The target is a DUF86 domain-containing protein from Chloroflexota.

Target sequence: MPGRDWRFRLDHIVEAIDYILGYTQGLTFEQFCQNSMAVHATIHNFEIVGEAARNVPQALKDQHPEVPWQDMIDMRNVVAHHYFGIELTIIWRTIQNNLPPLAIQIRDILDSHDDV

Starting minibinder sequence: MKPFRELSESEQQMLIAAAAASASGEAESFDELVRRMVEFIREERGIDVSFEELKRKVEELMQ

Structure prediction before any mutation:
């Protein structure tokens, strides 16, 4: 029971990351900022990642301290405001630099626990 | 308290993203947002960072 529950959470994380990468594929930063549908869809999927990460068992998180679990959880609160452009820039840098290796890390967890 | 400069580039960027998400809201200036982020990083994550250090890193990411 617990083992199936955590796998479901990791599957959701990978799926949400893949959606974000798909929505932003081939865009420049300016194109991303001007595409409100892509921005809102990205924010929604960050919420999914964070909520799924919150529900991953602590024992599993302890086995994989290289994964930024708490940062993922806190990204649930990401909001796209136009006050300074800072939030969109930070979101964009996260998508470009952090999400691809994170997806690999989560997939590796899923694969390593399949090989009992 | 672990110094921010000892984190990898990837760890710094992810922490900044989390701090910005948690500290954003009605910040009235860039400097105010950075101060809120410093408070979050120090108090919630126990990572030692100064205002000047974090501001420089955020400005670097904004380029």

All structures and outcomes here come from computational prediction, and none has been measured.

## Design 1: Helix 1 and a loop

The binder receives S10->Q + L15->R + A21->I + E28->R. In its first helix, S10 hydrogen-bonds to the target's N98, L15 grazes target D71, and A21 rests against target M75, N77 and V78. The loop residue E28 has no lasting partner.

Predicted affinity is lower, so the starting sequence remains the incumbent, the best design so far. R15 gains a salt bridge to target D71, but I21 finds no new partners and binder I16 loses target I90. The bulkier isoleucine may shift the helix, though no single change can be blamed.

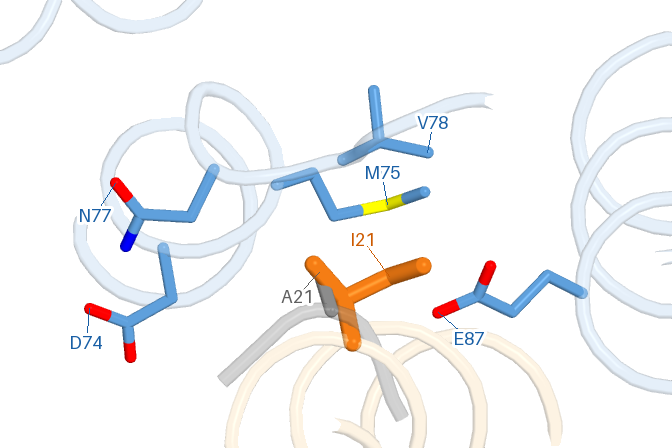
A21->I beside target M75, N77 and V78, with the old side chain gray, the new one orange and target residues blue. Each close-up shows one of several predicted models, with close polar atoms joined by dashes; the discussion ignores those that don't recur across predictions.

## Design 2: One change in each helix

Next comes M14->F + F30->Y + M62->R. M14 lies against target P68, D71, M72 and N98, F30 against target I86, and M62 against target I86 and T89.

The modelled interaction gets stronger, and this becomes the incumbent. F14 keeps methionine's partners and adds target M75, T94 and L102. Y30 still meets target I86, while R62 retains only target T89. An aromatic ring filling a largely nonpolar pocket is the likeliest explanation, although it is not tested alone.

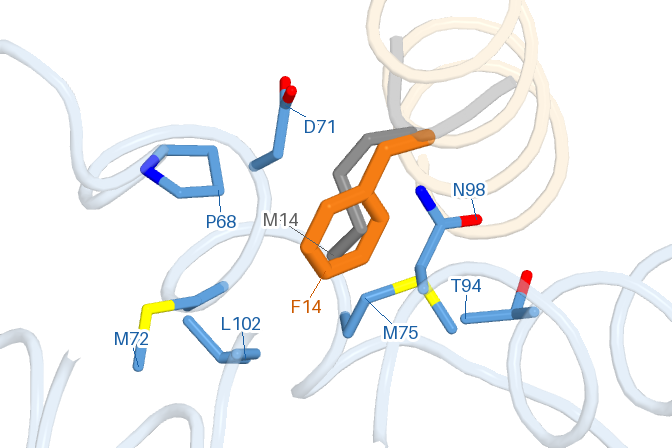
M14->F among target P68, D71, M72, M75, T94, N98 and L102.

## Design 3: Charge at position 13

Q13->E alters a helix 1 residue that hydrogen-bonds to the target's N97, N98 and R93 backbone.

Predicted binding is about the same, and the incumbent stays. E13 forms a salt bridge with target R93 and keeps the bond to N98, but loses the other two. The charge pair apparently just offsets what is given up.

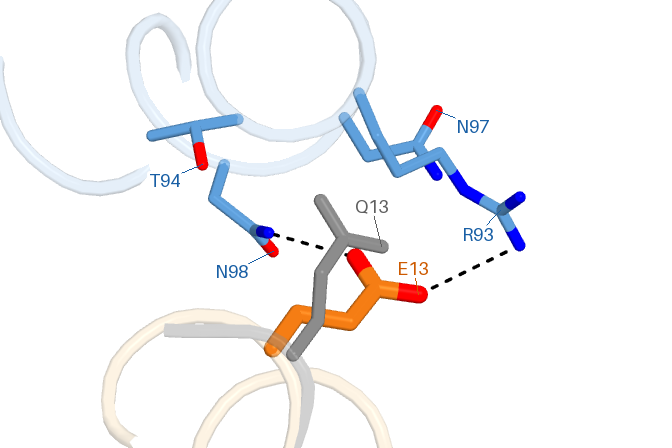
Q13->E near target R93, N97 and N98.

## Design 4: Four conservative changes

This design carries Q13->N + A21->V + A27->L + L33->I. Q13 and A21 have the partners described above, A27 in the loop brushes target F84, and L33 in helix 2 leans on target I86.

It comes out behind in the prediction. V21 and I33 keep their partners and L27 has none, while N13 only skims target N98. Binder S10 also loses its bonds to N98. Asparagine, one carbon shorter than glutamine, may be unable to sustain this polar network.

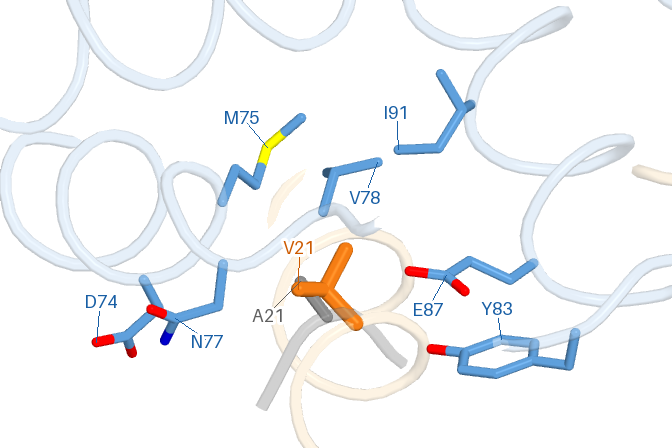
A21->V beside target M75, N77 and V78.

## Design 5: Methionine at position 45

R45->M replaces a helix 2 arginine that forms salt bridges with target D71 and D74 and hydrogen-bonds to the target's Q70 backbone.

Predicted affinity is far lower, and the binder can no longer be placed reliably. Methionine is long and flexible but uncharged, which suggests that the acidic pair needs arginine's positive charge.

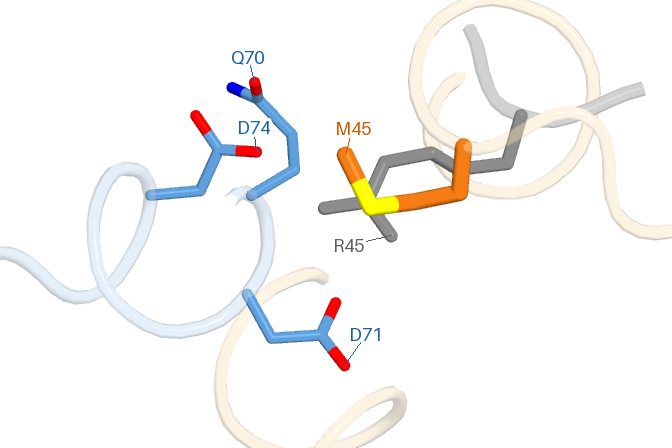
R45->M near target Q70, D71 and D74.

## Design 6: Charge at position 24

S24->E changes a helix 1 serine that sits against target E87.

The modelled interaction is essentially unchanged, and the incumbent is kept. E24 lies against target V79 instead, perhaps turning away from the like charge of E87.

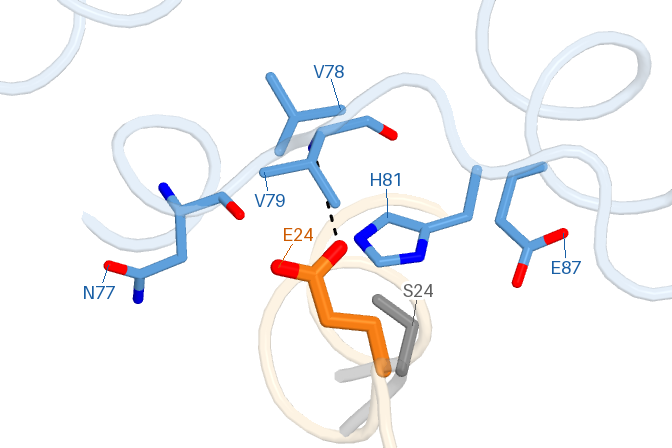
S24->E with target V79 and E87.

## Design 7: Arginine at position 10

S10->R replaces the serine that hydrogen-bonds to target N98.

The change is expected to reduce affinity. R10 reaches target Q105 in place of N98, and binder Q13 loses its contacts with target R93. In this setting, the distant bond seems a poor exchange for the local ones.

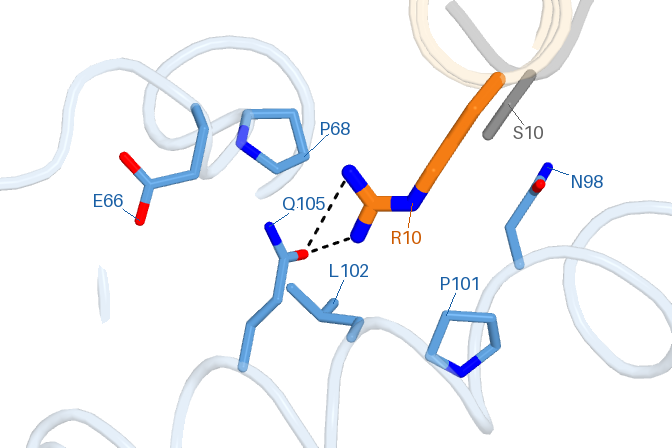
S10->R with target N98 and Q105.

## Design 8: The N-terminus and helix 1

The changes are P3->K + A20->Q + S22->V. P3 makes no steady contact, A20 grazes target I90, and S22 lies at the edge of target D74 and N77.

Predicted binding is weaker. K3 remains free, Q20 settles against target I86 and E87, and V22 presses on target D74. A nonpolar group beside that carboxylate could be costly, but the changes are not separated here.

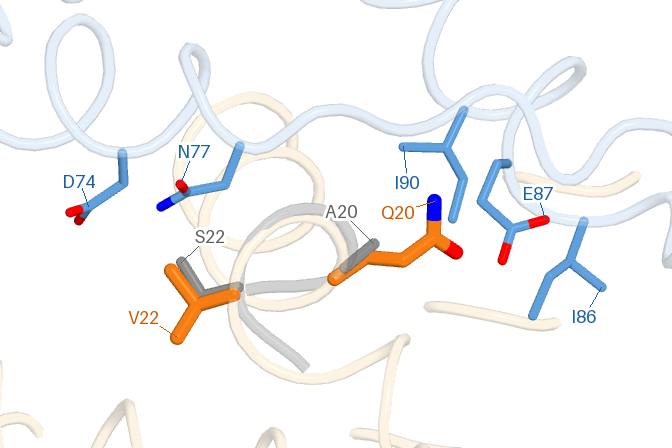
A20->Q + S22->V near target D74, N77, I86 and E87.

## Design 9: Glutamine at position 20

A20->Q is now made alone, enlarging the alanine that just reaches target I90.

The design falls far behind in the prediction, with no dependable binding arrangement. Glutamine is evidently hard to accommodate in this incumbent, though the contacts do not show why.

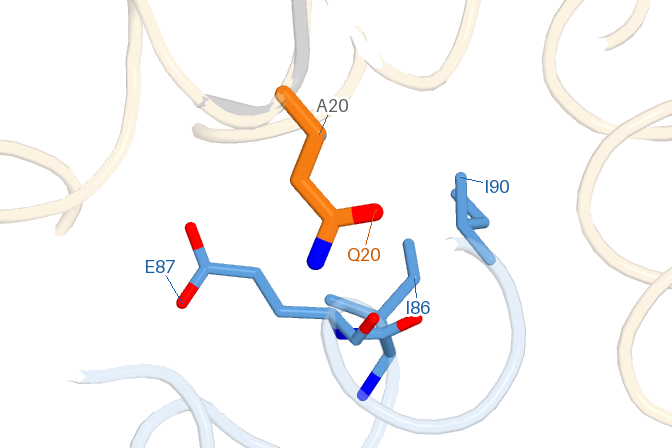
A20->Q near target I86, E87 and I90.

## Design 10: Helices 1 and 3

This design combines S10->R + E11->Q + A20->Q + V58->I. S10 bonds to target N98, E11 has no steady partner, A20 grazes target I90, and V58 in helix 3 touches target I86.

Predicted affinity is higher, and all four changes enter the incumbent. R10 bonds to target N98 and the N97 backbone, and lies against target P101. Q20 bonds to the target's E87 backbone and contacts target I90, while I58 has no steady partner in this model.

S10->R and A20->Q each lose alone, so their value depends on context. E11->Q removes a negative charge near target D71, which may help, but no design isolates it.

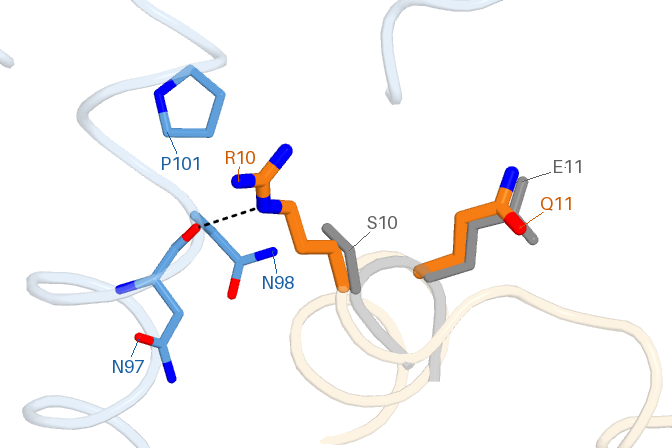
S10->R + E11->Q with target N97, N98 and P101.

## Design 11: Three acids and a tyrosine

The binder takes Q11->D + A17->E + A18->E + E28->Y. Q11 and E28 lightly touch target D71 and F84, respectively. A17 sits against target M75, and A18 against target D71.

The modelled interaction gets much weaker, and no credible complex emerges. Acids at 11 and 18 probably repel target D71, while E17 would force a charge against a nonpolar surface.

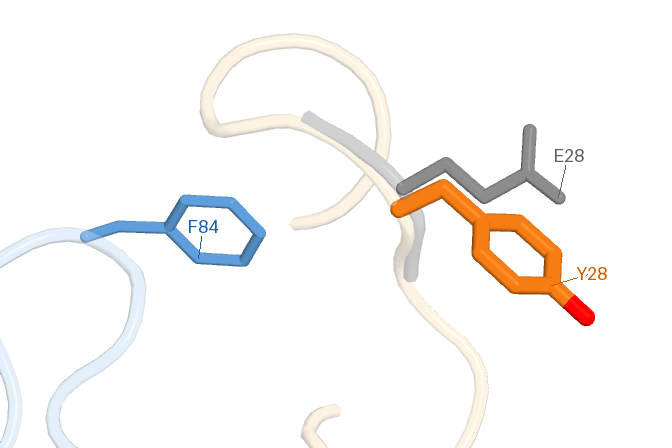
E28->Y near target F84, with the variant overlaid on the earlier design's pose.

## Design 12: Glycine at position 18

A18->G removes the helix 1 methyl group that rests on target D71.

The change is expected to enhance affinity and joins the incumbent. G18 only brushes target D74 and M75, but binder A17 gains target T94 and binder F40 gains target D74, while A21 loses target N77. Glycine usually destabilizes a helix, yet here the extra room may let its neighbors seat more closely.

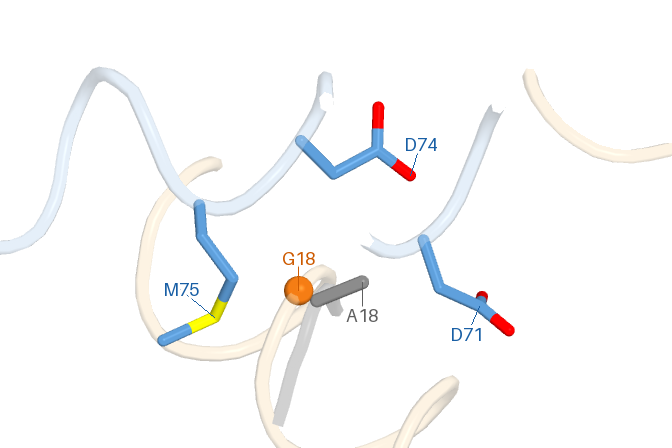
A18->G near target D71, D74 and M75.

## Design 13: Two tryptophans and two other changes

The changes are F14->W + Q20->W + S24->I + R45->T. F14 fills the target pocket around M72 and M75, Q20 meets target E87 and I90, S24 skims target V79 and H82, and R45 pairs with target D71 and D74.

Predicted binding is much weaker, and the binder's placement is uncertain. Losing R45 could suffice, as design 5 shows, so little can be concluded about the tryptophans.

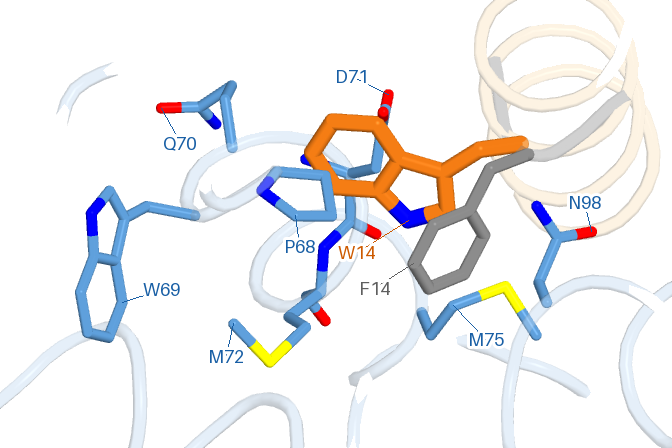
F14->W near target P68, D71, M72 and M75, with the variant overlaid on the earlier design's pose.

## Design 14: Alanine at position 22

S22->A removes a hydroxyl from a helix 1 residue in slight contact with target D74.

Predicted affinity is much lower. A22 has no steady partner, and binder A17 loses target T94. The hydroxyl may suit the acidic surroundings, but these small contact differences do not explain so large a loss.

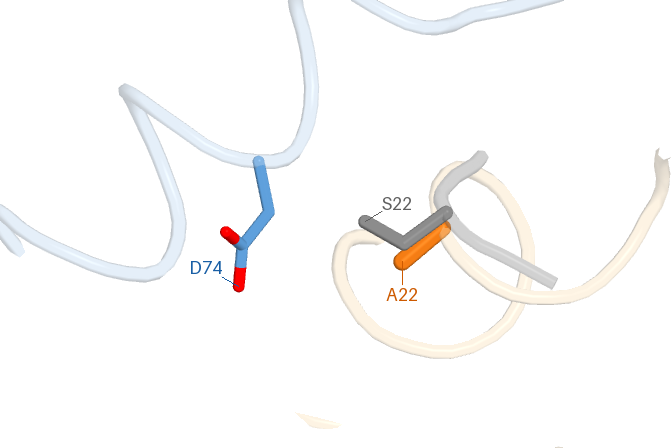
S22->A near target D74.

## Design 15: Three polar residues replaced

Q13->F + Q20->A + S24->A alters helix 1. Q13 bonds to target R93, N97 and N98, Q20 bonds to the target's E87 backbone, and S24 grazes target V79 and H82.

This comes out far behind in the prediction, without a trustworthy pose. None of the new side chains can make those hydrogen bonds, a plausible shared cause.

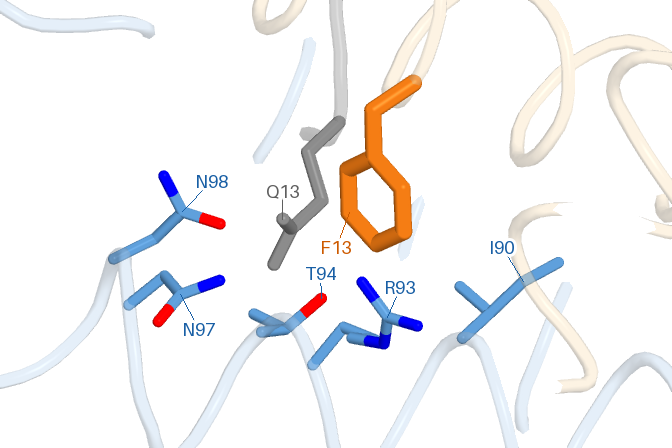
Q13->F near target R93, N97 and N98.

## Design 16: Tyrosine at position 45

R45->Y replaces the arginine that touches target Q70 and pairs with target D71 and D74.

The change is expected to reduce affinity sharply, and the model finds no reliable complex. Tyrosine offers bulk and a hydrogen-bond donor, so its loss, like methionine's, points to a need for charge.

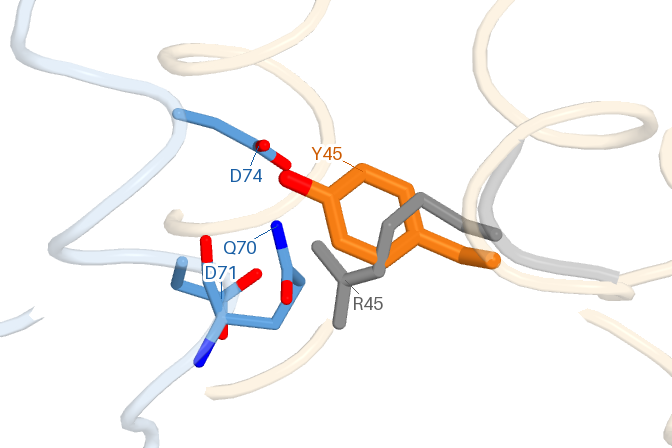
R45->Y near target Q70, D71 and D74, with the variant overlaid on the earlier design's pose.

## Design 17: Helix 1 and the loop again

This design has Q13->N + G18->T + E28->F + S29->A. Q13 bonds to target R93, N97 and N98, G18 lies close to target D74 and M75, and loop residues E28 and S29 brush target F84.

The modelled interaction gets far weaker, leaving the binder without a dependable position. Branched threonine may fill the space that glycine freed, and asparagine may again be too short.

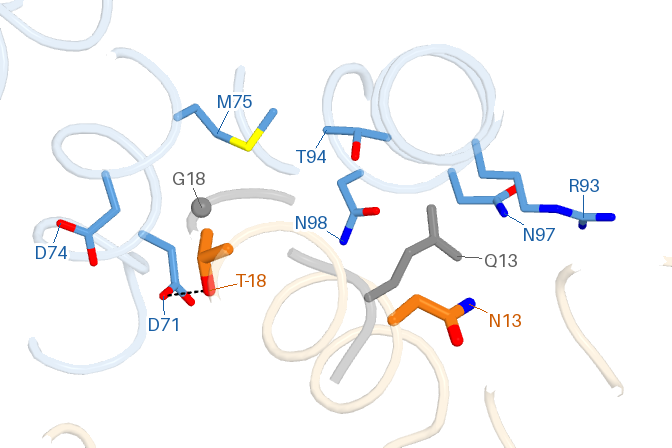
Q13->N + G18->T near target D71, D74, M75, R93, N97 and N98.

## Design 18: Positions 13, 17 and 21

The changes are Q13->M + A17->S + A21->G. Q13 holds its polar network, A17 contacts target M75 and T94, and A21 contacts target M75 and V78.

Predicted binding is weaker. S17 gains a hydrogen bond to target T94, but M13 lies against target I90, R93 and N98 without any such bonds. G21 scarcely reaches target V78, and binder F14 loses target M72 and M75. New bonds from binder R10 and Q20 apparently cannot offset these losses.

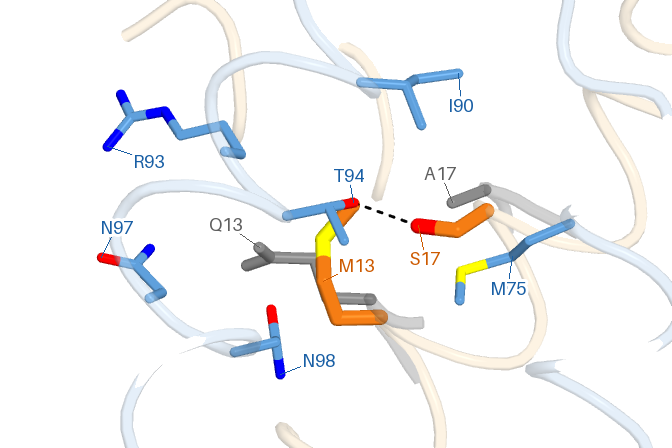
Q13->M + A17->S near target M75, I90, R93, T94 and N98.

## Design 19: Leucine at position 21

A21->L enlarges the alanine lying against target M75 and V78.

Predicted affinity is far lower, and the incumbent stands. L21 adds target I86, but binder Y30 loses target F84 and I86, and A17 loses target T94. Leucine probably displaces its neighbors, so extra contact here disrupts the fit elsewhere.

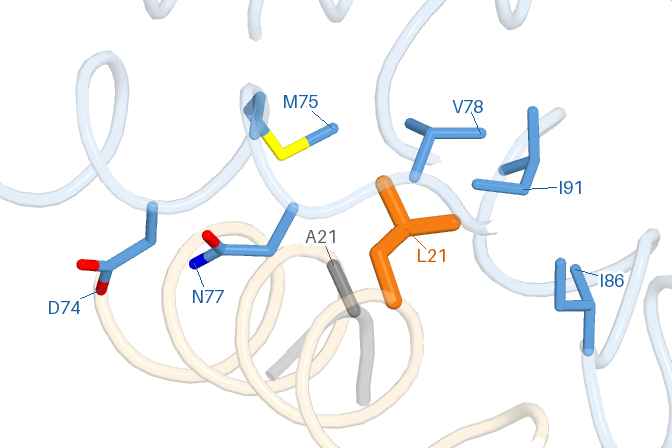
A21->L among target M75, V78 and I86.

## What the predictions favor

The best sequence is design 12, which carries forward the changes of designs 2 and 10. Its predicted binding is far stronger than the starting binder's, and its interface is confidently modelled.

Final sequence: MKPFRELSERQQQFLIAGAQASASGEAESYDELVRRMVEFIREERGIDVSFEELKRKIEELRQ

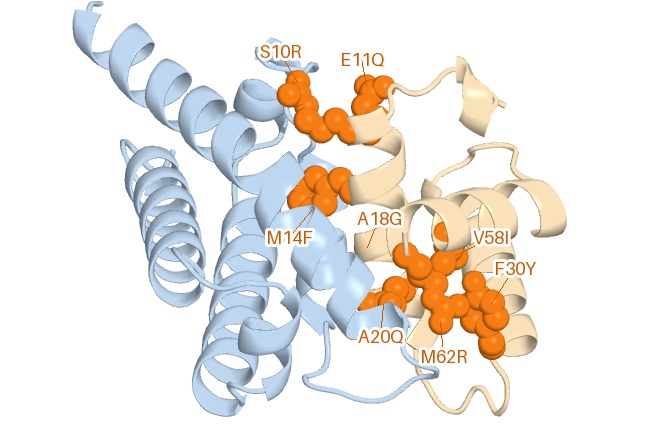
The whole final complex, with the target pale blue, the binder pale orange and side chains that differ from the start as orange spheres.

The predictions favor arginine at binder position 45, paired with target D71 and D74, and phenylalanine at 14, in the pocket lined by target P68, M72, M75 and L102. Position 13 suits a long polar side chain, glutamine or glutamate, that reaches target R93 and N98. Binder R10 and Q20 add hydrogen bonds on either side, but are favored only in combination with other changes. Binder Y30, I58 and R62 cover target I86 in the final model.

Where helix 1 crosses target D71 to V78, the predictions favor small residues: alanine at 17 and 21, glycine at 18 and serine at 22. They argue against neutral replacements for R45, added bulk at 21, removal of the hydroxyl at 22 and, less directly, acids facing target D71.